# Minibinder mutants against a stress-response A/B barrel protein

The target is a stress-response A/B barrel domain-containing protein from Pseudomonadota.

Target sequence: MIPNAKGADVSSISAAQRLNDELRAVGVERFTASDYKPGVVRHIVLFRYQDTVTAAQRQEITQRFLSLQKSQRNGARYIVSIDEGLQSSGEKADQGLQQGFLVTFRSEGDRNFYVGQPIVADPNFYDANHQAFKDFVGPLLARQGVLVFDYTVDQTASGA

Starting binder: MDEEEFIRRLRLFFKSFFKILRALIKALKISKNPEQVFKRIIDFISIQVENLEIIIELYLKSQ

Structure prediction before any mutation:
Amino acid sequence: MIPNAKGADVSSISAAQRLNDELRAVGVERFTASDYKPGVVRHIVLFRYQDTVTAAQRQEITQRFLSLQKSQRNGARYIVSIDEGLQSSGEKADQGLQQGFLVTFRSEGDRNFYVGQPIVADPNFYDANHQAFKDFVGPLLARQGVLVFDYTVDQTASGA
Amino acid sequence: MDEEEFIRRLRLFFKSFFKILRALIKALKISKNPEQVFKRIIDFISIQVENLEIIIELYLKSQ
């Protein structure tokens, strides 16, 4: 037994586990409702592609990712915006990731509907267009070629 | 993109499309709000047609 993996034990509750607990507590309909936990939610997706991915394929990936903004629920678009761009930091801290996408939602419920699987498995309660995109892009990514980081905006510092 | 890659891309596209469409049809059959599920199916098909057109255009431009 290695009982002193203290950091591992203390940090074993992941965001995925917290979301699963949340889903069980409120039910899938509430968990994915557009008014569930309102606020600005940023969903950051960074890709590194397999070396065999061509410029045409990267163009297709970009076009299809941006087209997800057209996806609808209850007869209306629910995604505030999708921005994309190429990695251009010179700080040598990019971990080889090549392209970034920033998806913005008006609530955690909209984010939960968009993300879908594995947390939300019922197709009544997730975005089918996003699932199709995941099926498309997955085989084109390098091993460990995806970073996803979500946050609900707590504070904003701004200036003109 | 050559013909072999184009056929591979079509095969992958339709595999995903049919999988998801079948899941939505199943959801439609048991839904308490079938009109809403039907609208989602229409939206899905509409967007996937656009995605298919992109694949076809990329192939035709490469010929």

All structures and outcomes here are computed predictions, and none has been tested by experiment.

## E5L

Binder Glu5, on helix 1, hydrogen-bonds to target Gln57. With leucine there, predicted affinity increases, and this mutant becomes the current lead. Leu5 makes no lasting contact, but binder Leu24 and Leu58 now reach target Ala128 and Gln59. The local contacts do not explain the gain.

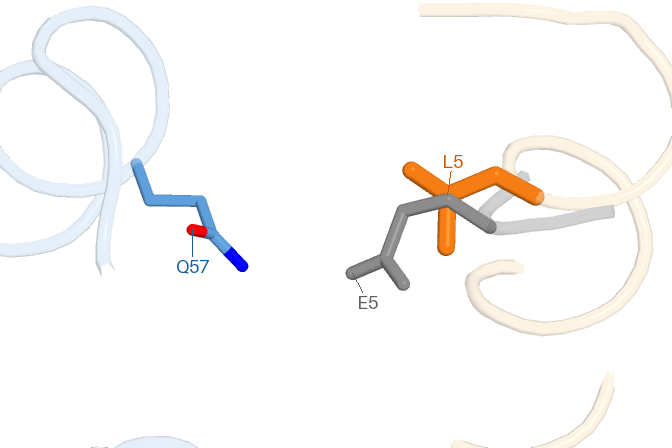
E5L beside target Gln57, with the old side chain gray, the new one orange and target residues blue. Throughout, dashed lines are the polar contacts of just the one model drawn; the discussion ignores those that don't recur across predictions.

## F13Q + F44R + I47E

Phe13 grazes target Arg64, while on helix 2, Phe44 lies against target Ala128 and Asn129, and Ile47 against target Lys70, Ser71 and Asn129. Predicted affinity decreases sharply, and no reliable pose emerges. Replacing three hydrophobic side chains with polar or charged ones probably removes essential packing.

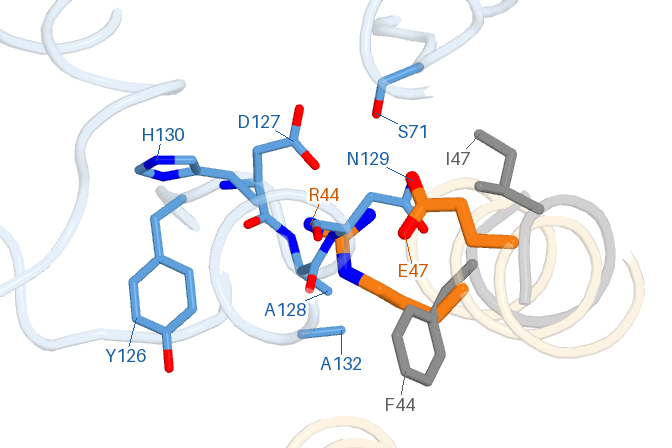
F44R and I47E overlaid on the lead's pose, near target Ser71, Ala128, Asn129 and Ala132.

## R9F + F44N + Q48H

Arg9 forms a salt bridge with target Glu60, Phe44 covers target Ala128 and Asn129, and Gln48 hydrogen-bonds to that same asparagine. The mutant is far inferior by the score and cannot be placed with confidence. Losing Phe44 again is suggestive, but two polar links change with it.

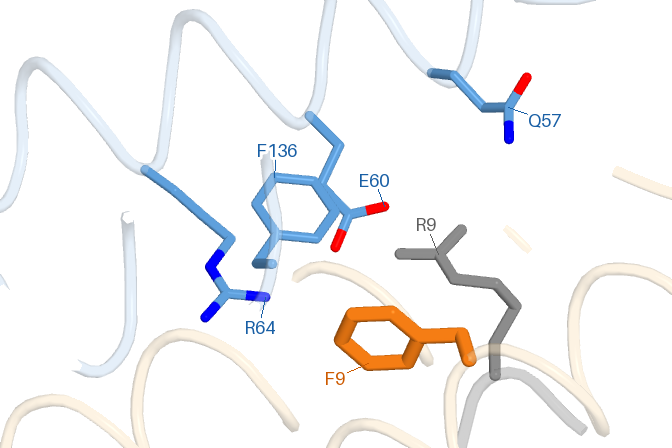
R9F overlaid on the lead's pose, near target Gln57, Glu60, Arg64 and Phe136.

## S16I + I20V + L58G

Ser16 hydrogen-bonds to target Asp135, Ile20 rests on target Ala128, Gln131 and Ala132, and Leu58 meets target Gln59 and Glu60. Predicted affinity decreases. Ile16 spreads over target Ala132, Asp135 and Phe136, Val20 loses Gln131, and Gly58 has no stable contact. Glycine may cost both packing and helix stability, though its share is not isolated.

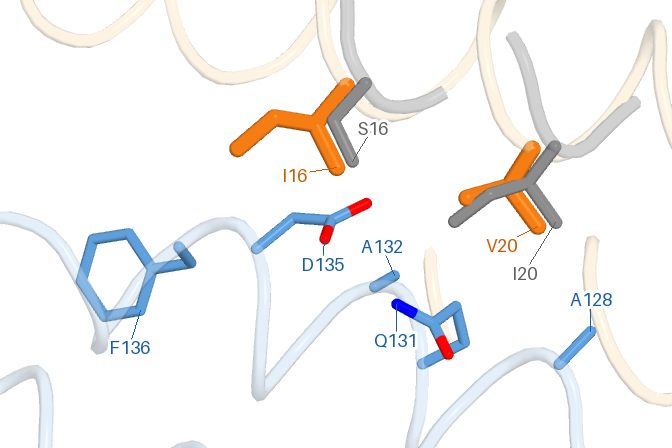
I20V and S16I facing target Ala128, Gln131, Ala132, Asp135 and Phe136.

## R9Y + E50Y + I54V

Arg9 and Glu50 form salt bridges with target Glu60 and Lys70, respectively, and Ile54 touches target Glu60 and Gln63. This combination is inferior by the score. Tyr9 hydrogen-bonds to the backbone of target Gln57 and reaches Phe136 and Leu140. Tyr50 lies on target Ser67, and Val54 keeps only Gln63. The new aromatic packing apparently cannot offset what is lost.

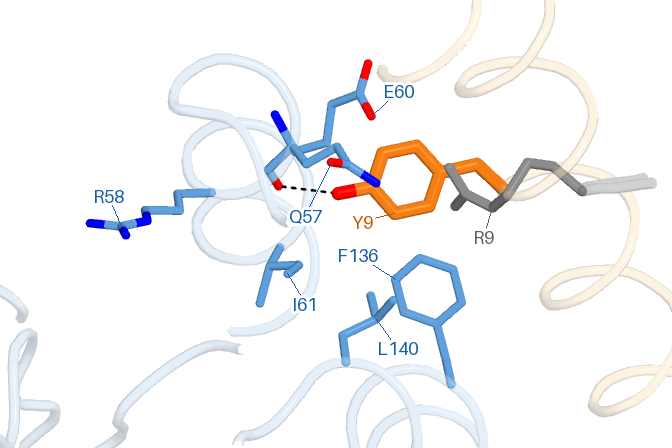
R9Y among target Gln57, Glu60, Ile61, Phe136 and Leu140.

## L5E + R9N

Leu5 has no regular partner, and Arg9 pairs with target Glu60. Predicted affinity increases, making this the current lead. The restored Glu5 only brushes target Thr54 and Gln57, while Asn9 hydrogen-bonds to Glu60. The mutant differs from the start only by R9N, so a short polar residue appears to suit this spot better than arginine.

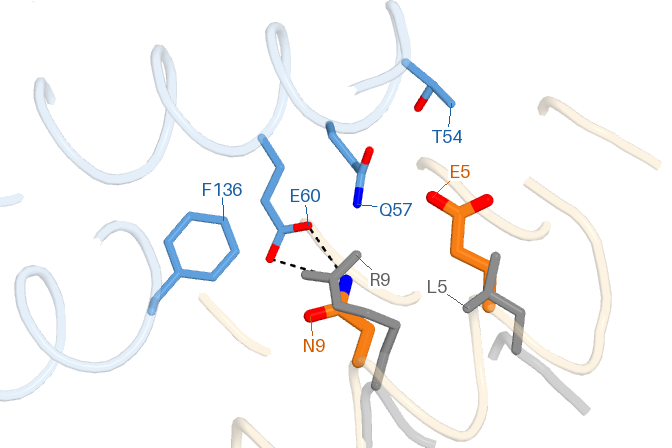
R9N and L5E near target Thr54, Gln57, Glu60 and Phe136.

## L24A + R40K + F44V

Leu24 and Phe44 both touch target Ala128, and Phe44 also meets Asn129. Arg40 lies against target Phe113 and Asn124, hydrogen-bonding to the latter's backbone. A large decrease in predicted affinity follows, with no trustworthy pose. Shrinking two side chains around Ala128 may leave that surface poorly covered.

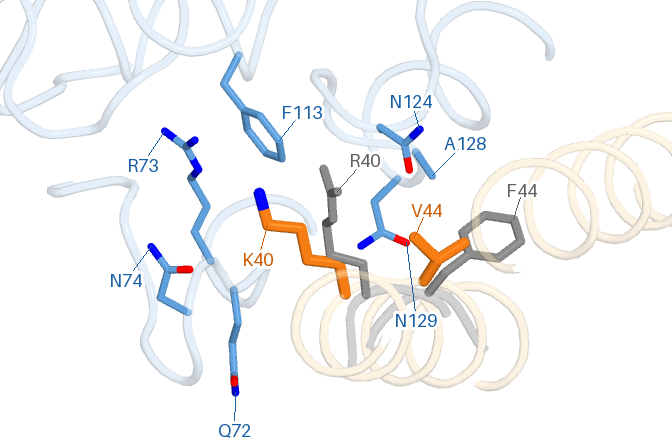
R40K and F44V overlaid on the lead's pose, near target Phe113, Asn124, Ala128 and Asn129.

## I47F

Ile47 sits against target Lys70, Ser71 and Asn129. Phenylalanine here is inferior by the score. The ring adds target Ser67 and Leu68, but binder Ser16 and Gln36 lose their hydrogen bonds to target Asp135 and Asn74. The extra bulk may shift how the binder sits.

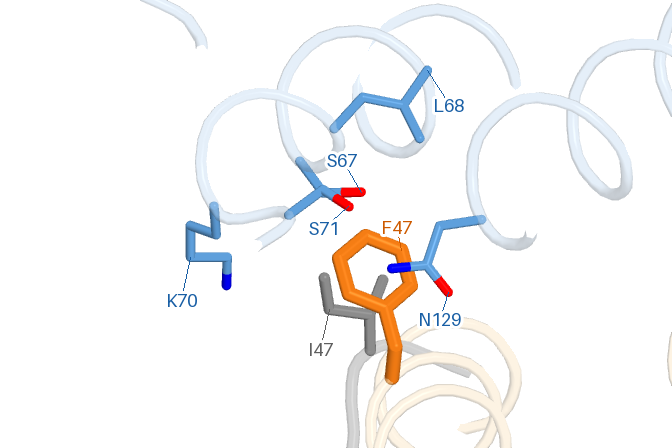
I47F among target Ser67, Leu68, Lys70, Ser71 and Asn129.

## Q36Y + E50D + N51L

Gln36 hydrogen-bonds to target Asn74, Glu50 pairs with target Lys70, and Asn51 touches target Arg64 and hydrogen-bonds to Ser67. Predicted affinity decreases steeply, leaving the pose uncertain. Leucine cannot replace the side-chain hydrogen bond, and aspartate may fall short of the lysine, but the cause is unresolved.

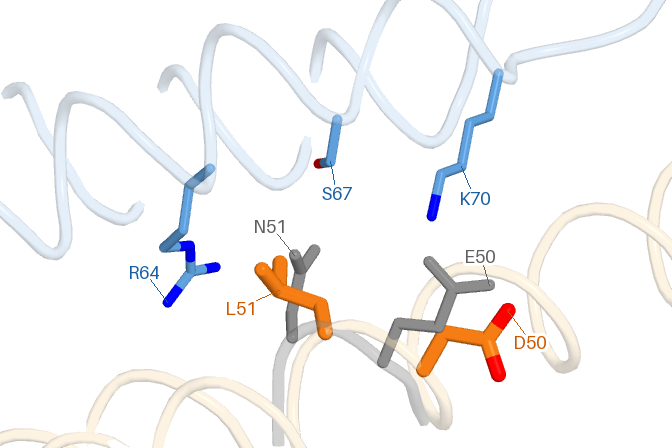
N51L and E50D near target Arg64, Ser67 and Lys70.

## N9S + S16A

Asn9 and Ser16 hydrogen-bond to target Glu60 and Asp135, respectively. Predicted affinity is essentially unchanged, so the current lead stays. Ser9 preserves the bond to Glu60, and Ala16 nestles against target Ala132, Asp135 and Phe136. The hydroxyl at position 16 seems dispensable.

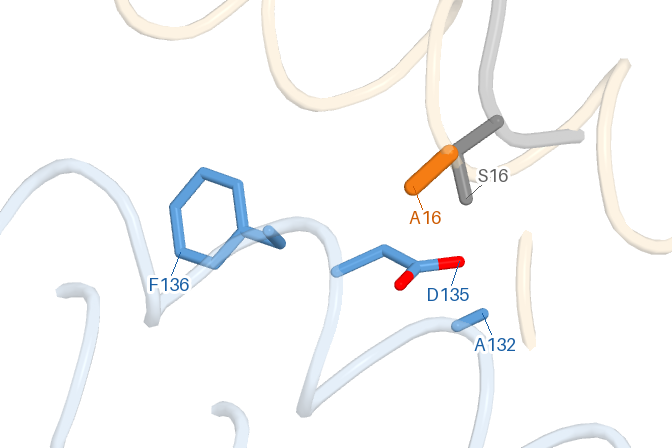
S16A against target Ala132, Asp135 and Phe136.

## N9S + I47F + V49K

Asn9 bonds to target Glu60, Ile47 meets target Lys70, Ser71 and Asn129, and Val49 has no persistent contact. The mutant is superior by the score and becomes the current lead. Ser9 keeps its hydrogen bond, Phe47 again adds target Ser67 and Leu68, and binder Leu12 gains target Phe136. Lys49 has no target partner.

I47F alone was unfavorable, so its companions evidently matter. A more polar outer face at position 49 could help, but the contacts do not settle this.

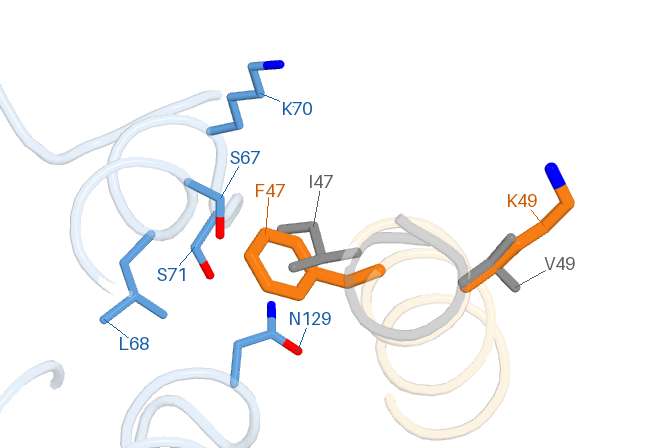
I47F and V49K, shown with target Ser67, Leu68, Lys70, Ser71 and Asn129.

## R40N + F44Y + I55T

Arg40 hydrogen-bonds to the backbone of target Pro123, Asn124 and Tyr126. Phe44 covers target Ala128, Asn129 and Ala132, and Ile55 touches target Glu60. The score is about level, and the current lead is kept. Asn40 scarcely reaches Asn124, Tyr44 retains both alanines, and Thr55 hydrogen-bonds to Glu60. An aromatic ring may preserve the essential packing at position 44, while the new bond could offset those lost.

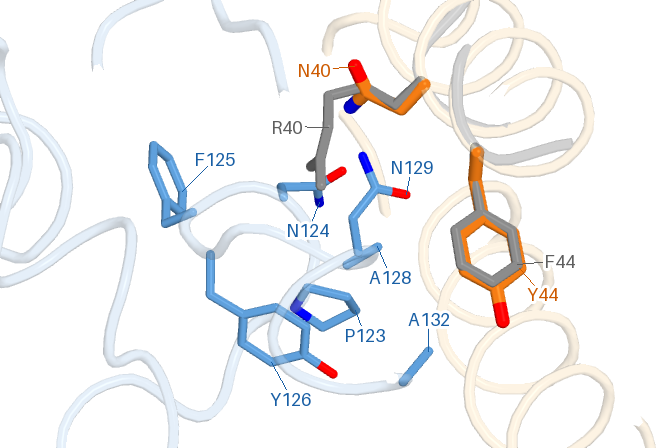
R40N and F44Y near target Pro123, Asn124, Tyr126, Ala128 and Ala132.

## R40K + N51E

Arg40 grips the backbone of the target loop from Pro123 to Tyr126, while Asn51 touches target Arg64 and bonds to Ser67. Predicted affinity increases, and both mutations enter the current lead. Lys40 still bonds to the backbone of Pro123 and Tyr126. Glu51 keeps Ser67 and adds a salt bridge with Arg64, a plausible source of the gain, though not an isolated one. The result also points toward L24A or F44V as the trouble in the earlier R40K mutant.

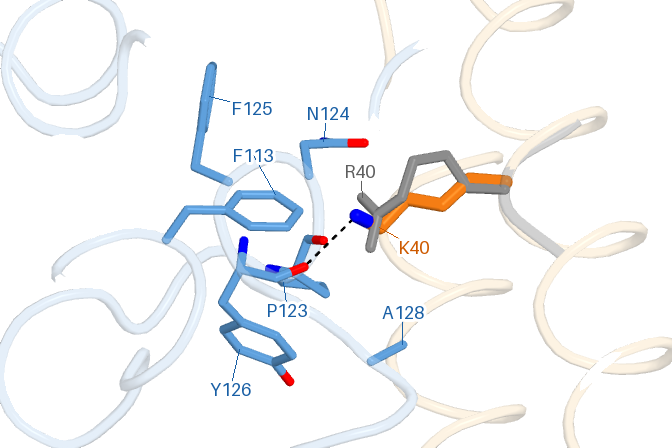
R40K beside target Phe113, Pro123, Asn124 and Tyr126.

## M1I + K19A + I55Q

Met1 lightly touches target Ala56 and Glu60, Lys19 forms a salt bridge with target Asp135, and Ile55 leans on target Glu60 and Arg64. By the score, this mutant is greatly inferior. Ile1 rests on Ala56 and Gln55 bonds to Glu60 and Arg64, but Ala19 hardly reaches Asp135. Binder Glu51 also loses its salt bridge to Arg64, perhaps through competition from Gln55. The two missing charge pairs may explain the drop.

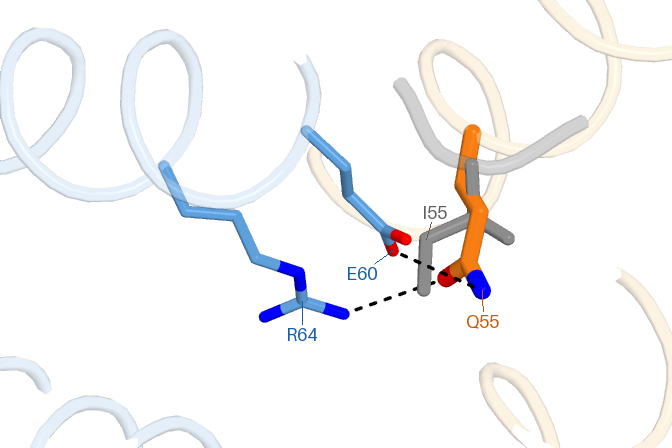
I55Q beside target Glu60 and Arg64.

## E4K + S16A + I20V

Glu4 makes no sustained contact. Ser16 lies against target Ala132, Asp135 and Phe136, and Ile20 against target Ala128, Gln131 and Ala132. The mutant is superior by the score and takes over as the current lead. Lys4 stays free, while Ala16 and Val20 keep the same partners. Binder Ser9 and Phe13 gain target Phe136, and binder Arg8 gains target Leu140. Smaller side chains may let helix 1 settle closer, although the charge reversal could contribute too.

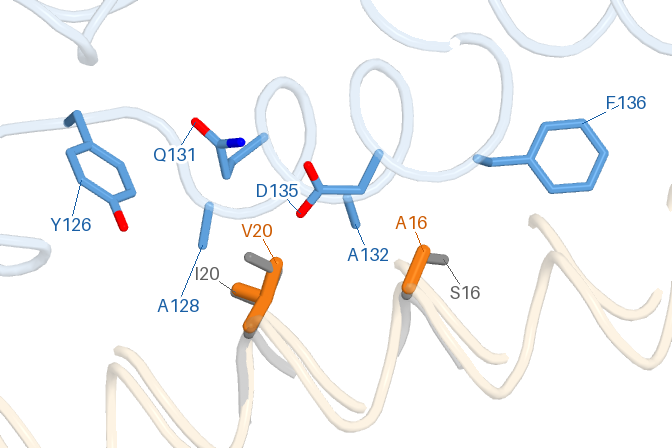
I20V and S16A facing target Ala128, Gln131, Ala132, Asp135 and Phe136.

## L58I

Leu58, near the end of helix 2, touches target Gln59, Glu60 and Gln63. Predicted affinity barely moves, and the current lead is retained. Ile58 keeps Gln59 and Glu60 but loses Gln63, suggesting that this edge of the interface tolerates either shape.

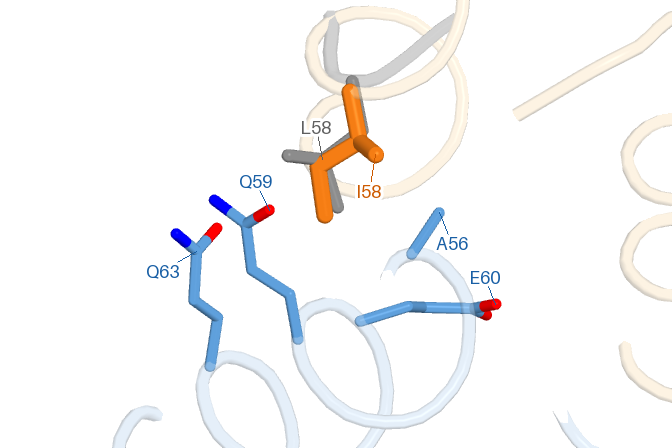
L58I near target Ala56, Gln59, Glu60 and Gln63.

## E5Y + F13N

Glu5 hydrogen-bonds to target Thr54 and touches Gln57, and Phe13 meets target Phe136. Predicted affinity decreases. Tyr5 keeps both neighbors without the hydrogen bond, while Asn13 still touches Phe136 and bonds to target Arg64. Binder Arg8 and Ser9 lose target Leu140 and Phe136, so removing the ring at position 13 may loosen this hydrophobic patch.

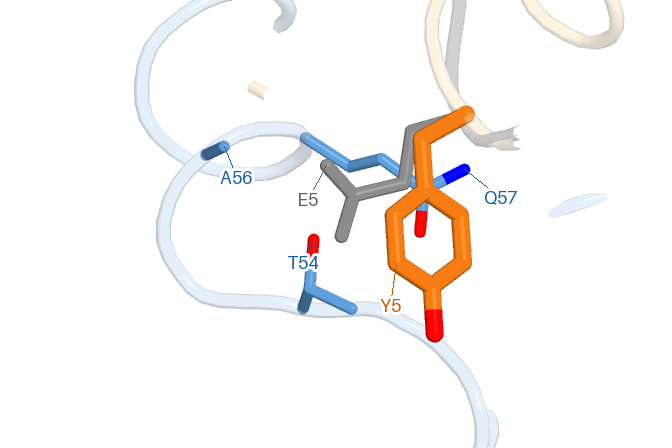
E5Y beside target Thr54, Ala56 and Gln57.

## S9F + F44L

Ser9 bonds to target Glu60 and touches Phe136, while Phe44 spans target Ala128, Asn129 and Ala132. The pair is inferior by the score, leaving the current lead in place. Phe9 contacts target Gln57, Glu60, Ile61, Phe136 and Leu140 but gives up the hydrogen bond, and Leu44 retains only Ala128. Either change could be responsible, as both echo earlier unfavorable mutants.

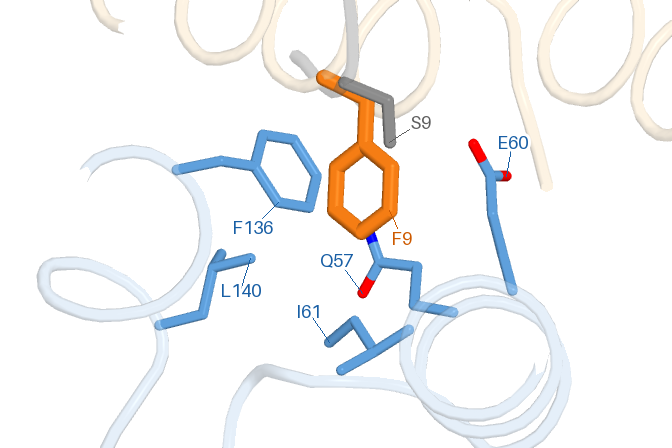
S9F among target Gln57, Glu60, Ile61, Phe136 and Leu140.

## The final design

The best design comes from the E4K + S16A + I20V mutant. Relative to the start, it carries E4K + R9S + S16A + I20V + R40K + I47F + V49K + N51E. It is far superior by the score, and its interface is predicted with confidence.

Final binder: MDEKEFIRSLRLFFKAFFKVLRALIKALKISKNPEQVFKKIIDFISFQKEELEIIIELYLKSQ

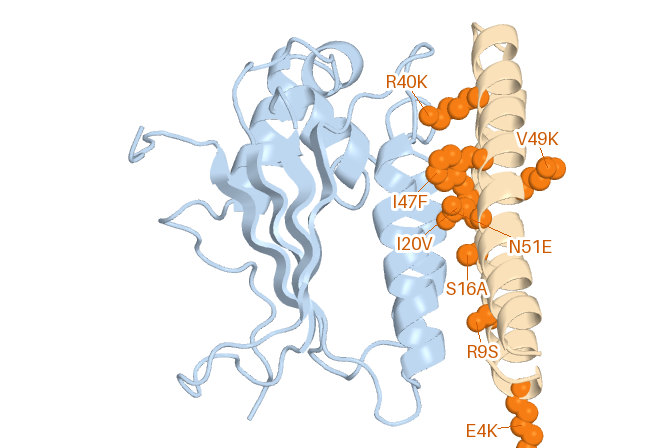
The whole final complex, with the target pale blue, the binder pale orange and side chains that differ from the start as orange spheres.

## What this target wants from a binder

The predictions favor hydrophobic cover along the target surface from Ala128 to Leu140. Binder Leu12 and Phe13 meet target Phe136, compact Ala16 and Val20 lie against target Ala132, and an aromatic residue at binder position 44 covers target Ala128 and Ala132. Binder Phe47 fits beside target Leu68 and Ser71, though its benefit depends on context.

Around this packing, the predictions favor matched polar partners: binder serine or asparagine at position 9 for target Glu60, Lys19 for target Asp135, Gln48 for target Asn129, and Glu51 for target Arg64 and Ser67. Lysine or arginine at binder position 40 reaches the backbone near target Tyr126, although a mutant with asparagine there holds level.

The predictions disfavor mutants with an aromatic residue at binder position 9, a non-aromatic one at 44, a polar one at 13, alanine at 19 or glycine at 58. These changes all came with other mutations, so each warning is an inference. Added contacts alone are a poor guide, since larger side chains repeatedly touch more of the target in mutants whose predicted affinity decreases.